The target is a DUF3888 domain-containing protein from Bacillus.

Target sequence: MSTHGKEQLFTSERIEKIKRNIQEDYYDVTLRVLGYEGPINPPYTQIRITFRIPAGDFKNKNKVISYEAKNITSEEFKKLSEFTN

Starting nanobody, numbered sequentially along its chain: QVQLVESGGGLVQAGGSLRLSCAASGSISSALLLGWYRQAPGKQRELVATILSIGIIEYADSVKGRFTISRDNAKNTVYLQMNSLKPEDTAVYYCRHIRVRRAELYDYWGQGTQVTVSS

Every structure and every effect on binding described here is predicted by computation, not measured.

## Variant 1: CDR2 and CDR3

What does L52F+R96S do to the starting design, our first incumbent? The variant is far inferior by the score and cannot be placed reliably on the target. Binder L52 lay against target I18 and Y27, while R96 hydrogen-bonded to the target's P54 backbone. Either the bulkier ring or the shorter serine could be responsible.

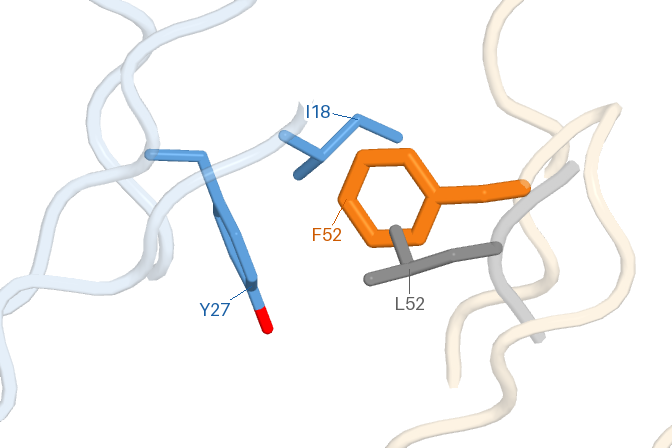
L52F beside target I18 and Y27, with the old side chain gray, the new one orange and target residues blue. Throughout, dashed lines are the polar contacts of just the one model drawn; the description keeps to bonds found in a majority of the models.

## Variant 2: Two shorter side chains

How does I54V+R96N fare? By the score it is far inferior, again without a dependable pose. Valine trims the side chain that met target I18. Asparagine can donate hydrogen bonds but may lack arginine's reach to target P54, though neither edit is tested alone.

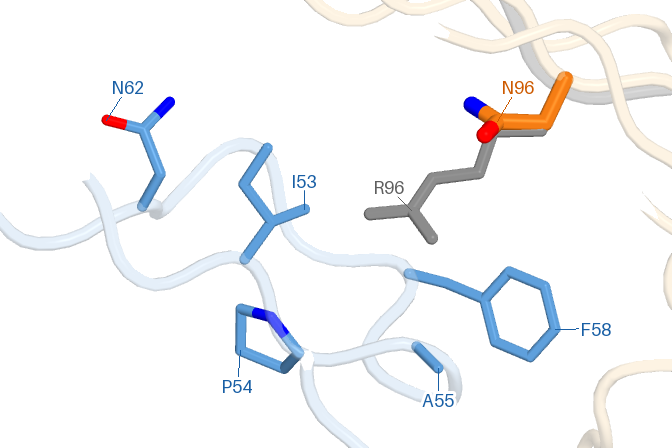
R96N near target I53, P54, A55 and F58.

## Variant 3: Size and charge in CDR3

Does V100I+E104K change the picture? It comes out about level by the score, and the incumbent stays. Binder I100 keeps target L31 but loses valine's contacts with E13 and I15, while binder L105 gains target N62. E104 only grazed target F51 and lysine finds no steady partner, which may explain why reversing the charge is tolerated.

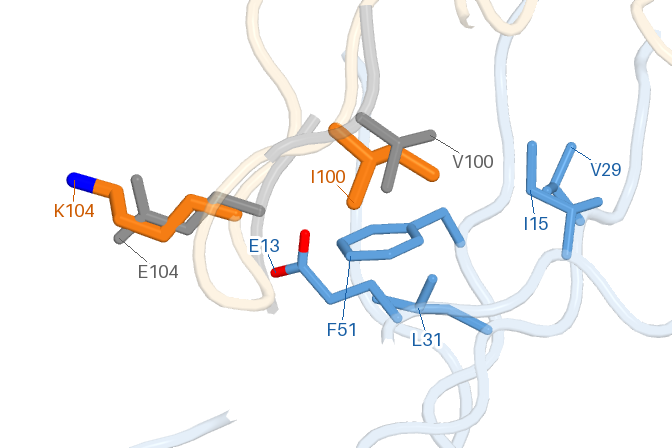
V100I+E104K with target E13, I15, L31 and F51.

## Variant 4: Two polar CDR2 residues

What follows from S53V+E58N? The result is far inferior by the score, and its placement is uncertain. Binder S53 hardly met the target, but E58 formed a salt bridge with target R20 and a hydrogen bond with Y27. Neutral asparagine cannot keep that bridge, a plausible cause, although valine may contribute.

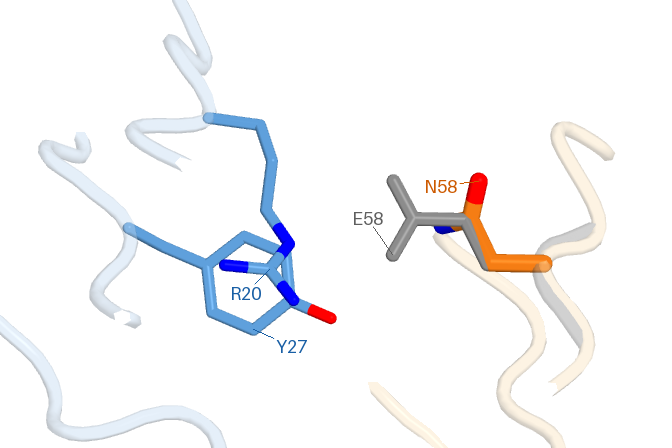
E58N, laid onto the earlier design's pose, with target R20 and Y27.

## Variant 5: Leucine at 102

How does R102L compare? It is inferior by the score. The arginine rested on target F10 and made a backbone hydrogen bond to target E13; leucine only brushes both, although binder L105 gains target N62. Losing a backbone bond through a side-chain edit suggests that the loop shifts.

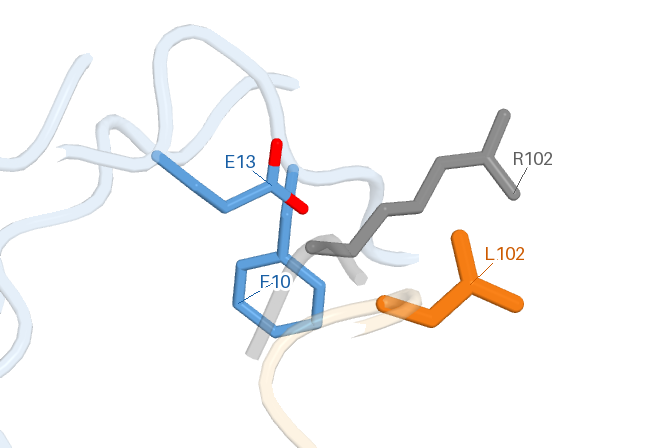
R102L next to target F10 and E13.

## Variant 6: A ring at 103

What does A103Y bring? The score rates it inferior to the incumbent. Alanine touched target F10, and tyrosine keeps that contact while reaching V33 and I49. These contacts do not explain the decline, but they show that touching more of the target need not help.

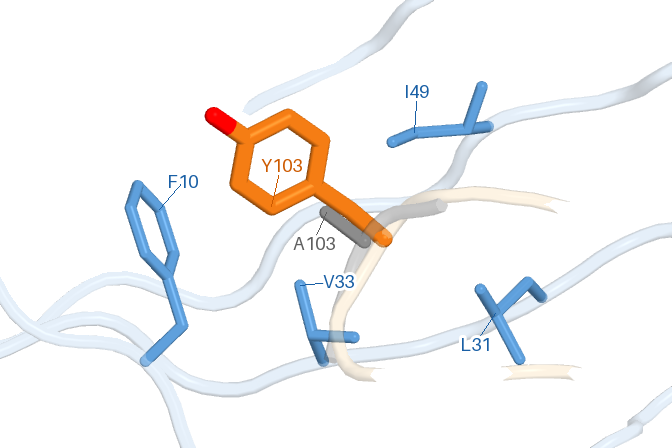
A103Y among target F10, L31, V33 and I49.

## Variant 7: Threonine at 96

What happens with R96T alone? It proves far inferior by the score, leaving no trustworthy pose. This variant isolates binder R96, whose long side chain probably supplies the hydrogen bond to the target's P54 backbone. Insufficient reach would fit serine, asparagine and threonine alike, as would loss of the positive charge.

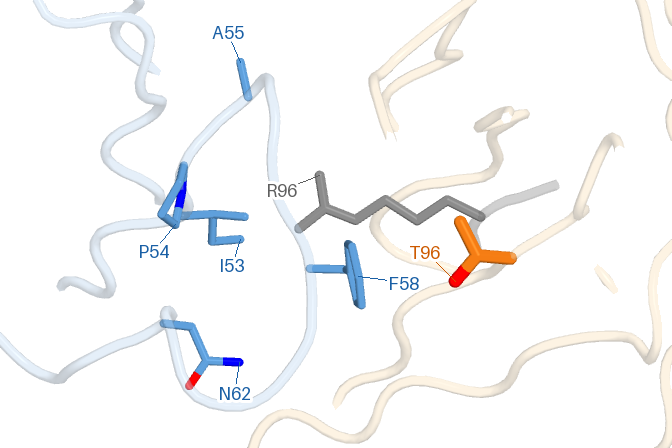
R96T with target I53, P54, A55 and F58.

## Variant 8: Serine at 54

Where does I54S land? It is superior by the score and becomes the incumbent. Isoleucine sat against target I18, which the small, polar serine scarcely reaches. Giving up a hydrophobic contact offers no obvious explanation for the gain.

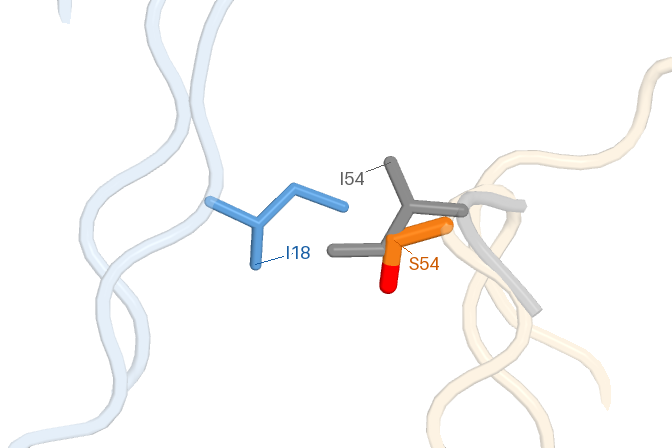
I54S beside target I18.

## Variant 9: Larger residues in CDR2

How does the new incumbent take S53M+E58Y? The variant is far inferior by the score and has no reliable placement. Methionine replaces a serine that skimmed target I15 and I18, while tyrosine removes the charge paired with target R20. Both replacements of binder E58 point toward the salt bridge mattering, but each comes with an edit at 53.

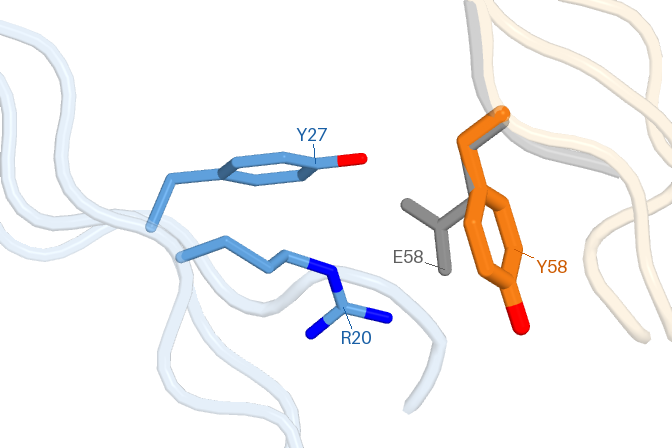
E58Y, superimposed on the earlier design's pose, with target R20 and Y27.

## Variant 10: A ring in CDR1

What is the effect of L33Y? By the score, it is inferior. Tyrosine retains leucine's contact with target Y27, and binder L47 and D107 gain contacts with target Y27 and N62, respectively. However, binder L32 loses target I18, L52 loses target Y27, and E58 loses its salt bridge. The larger ring seems to unsettle its neighbours.

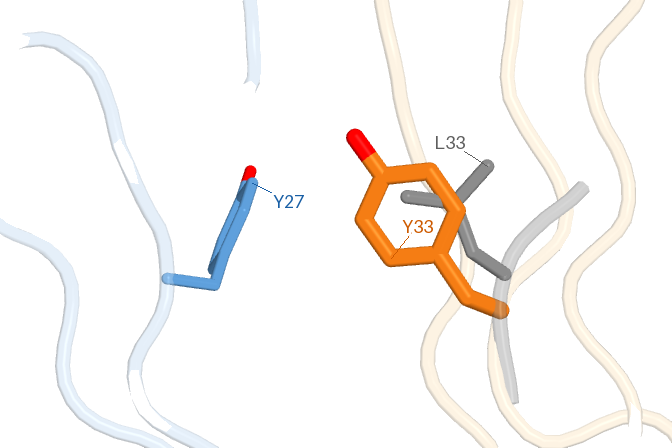
L33Y against target Y27.

## Variant 11: Leucine and glycine

What comes of S54L+R102G? The pair is superior by the score, and both edits are carried forward. Binder L54 spreads across target I15, K17 and I18, where serine made little contact. G102 gives up target F10 but preserves the backbone bond to E13, which needs no side chain.

Elsewhere, binder I56 gains target I18, while L32, L33 and V100 lose target I18, Y27 and I15, respectively. Leucine's hydrophobic coverage or glycine's flexibility could help; their shares cannot be separated.

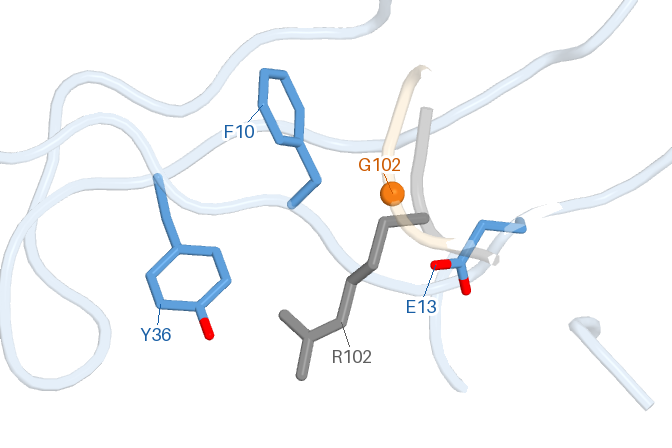
R102G with target F10, E13 and Y36.

## Variant 12: Exchanging two leucines

How do the hydrophobic swaps L52F+L105I turn out? Together they are far inferior by the score. Binder F52 keeps target Y27 and adds I18, I105 keeps target F51 but trades I53 for N62, and binder L54 loses target K17. Shape may matter as much as hydrophobicity here, though neither edit can be blamed alone.

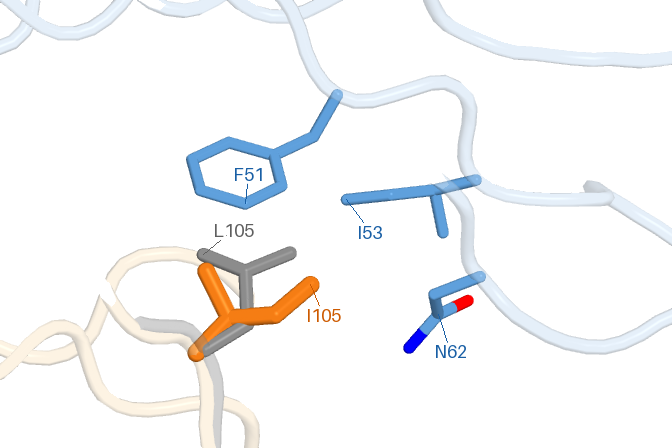
L105I near target F51, I53 and N62.

## Variant 13: One smaller, one larger

What about L32G+L54F? The score places it far inferior to the incumbent. Glycine nearly erases binder L32's hydrophobic contact with target I15 and V29. F54 keeps target I15 but meets R14 and E16 instead of K17 and I18. Binder Y37, L47 and L52 also lose contacts, suggesting that the whole interface shifts.

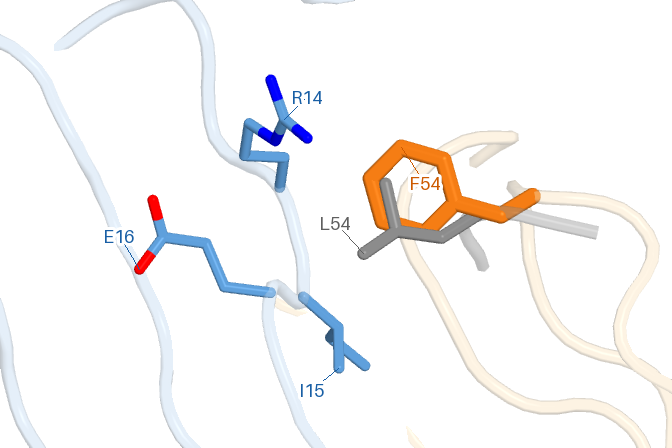
L54F with target R14, I15 and E16, the old binder laid onto the new pose.

## Variant 14: Longer, charged side chains

Where does S53K+D107E stand? It is superior by the score and takes over as the incumbent. Binder K53 lies against target I15, which serine only skimmed, and E107 hydrogen-bonds to target N62, which aspartate hardly reached. Binder L33 also regains target Y27. Added reach may help at either position, since lysine's hydrocarbon stem suits a nonpolar neighbour and glutamate extends its carboxylate farther.

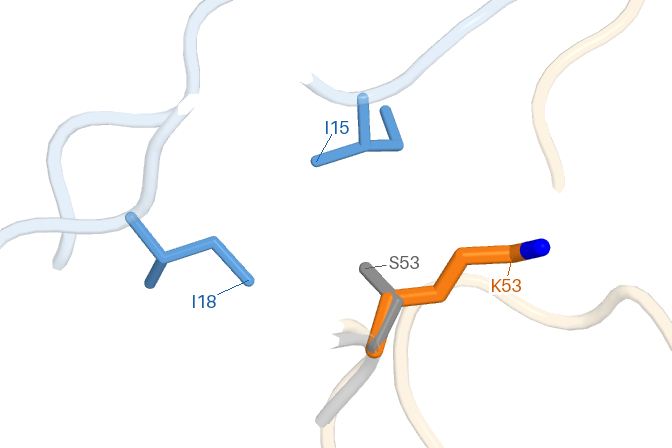
S53K beside target I15 and I18.

## Variant 15: Exchanging two isoleucines

How does I56R+I98L perform? This variant is inferior by the score. Binder L98 still touches target I53, but R56 loses isoleucine's contact with target I18, as does binder L54. Uncovering that hydrophobic residue is a plausible cost, although the edit at 98 cannot be cleared.

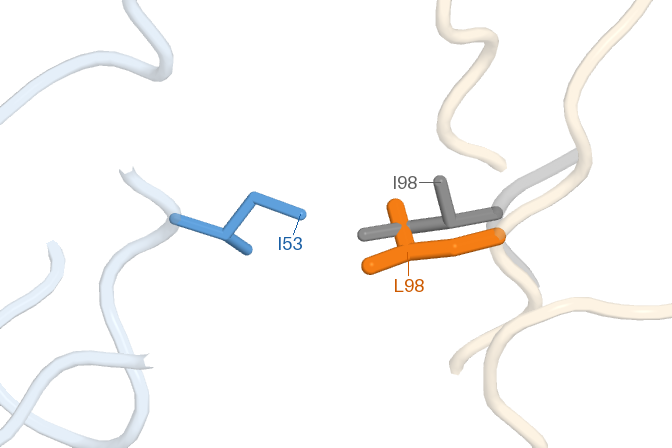
I98L next to target I53.

## Variant 16: Redistributing bulk in CDR2

What does T50W+L52V yield? It is far inferior by the score. Tryptophan replaces binder T50's hydrogen bond to target Y27 with packing against Y27 and A55. V52 keeps target Y27 and adds I18, and binder Y37 gains a bond to the target's A55 backbone. Yet binder L33 loses target Y27, and L54 loses target I15 and K17, so the rearranged bulk may displace nearby loops.

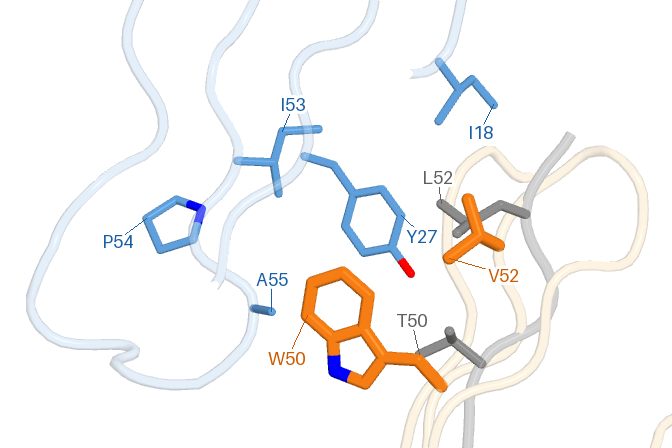
T50W+L52V with target I18, Y27 and A55.

## What the predictions favor

The best design is variant 14, which carries S53K+I54L+R102G+D107E relative to the start. It is far superior to the start by the score, and its interface is predicted with confidence.

Its sequence: QVQLVESGGGLVQAGGSLRLSCAASGSISSALLLGWYRQAPGKQRELVATILKLGIIEYADSVKGRFTISRDNAKNTVYLQMNSLKPEDTAVYYCRHIRVRGAELYEYWGQGTQVTVSS

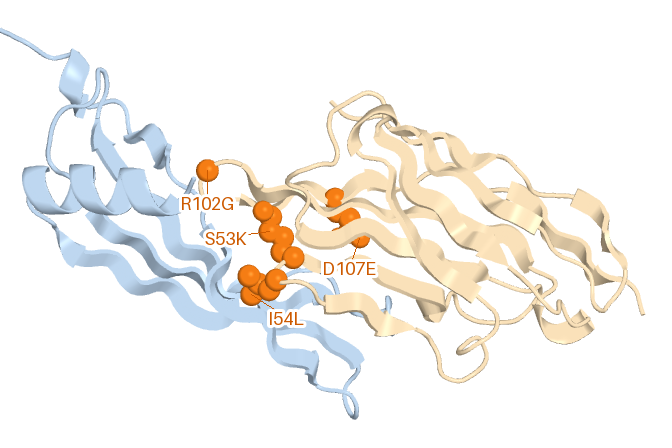
The final complex, with the target pale blue, the binder pale orange and side chains that differ from the start as orange spheres.

The predictions favor a binder that combines well-placed polar bonds with fitted hydrophobic side chains. Arginine at binder 96, bonding to the target's P54 backbone, has the clearest support. Glutamate at 58, facing target R20 and Y27, is supported less directly. Binder T50, the backbone at 102 and E107 add hydrogen bonds to target Y27, E13 and N62, respectively.

Around these, the favored design uses aliphatic residues at binder 32, 54 and 56, along with the stem of K53, to cover target I15, I18 and V29. Binder L33 and L52 meet target Y27, binder I98 and L105 cover target I53 and F51, and a small A103 sits by target F10. The binder's framework residues Y37, R45 and W109 surround target F58, though no variant tests them.

The predictions argue against shortening binder R96, placing tyrosine at 33 or 103, or putting leucine at 102. With less certainty, because the edits come in pairs, they also disfavor neutralizing E58, stripping L32, charging position 56 and adding aromatic bulk at 50, 52 or 54.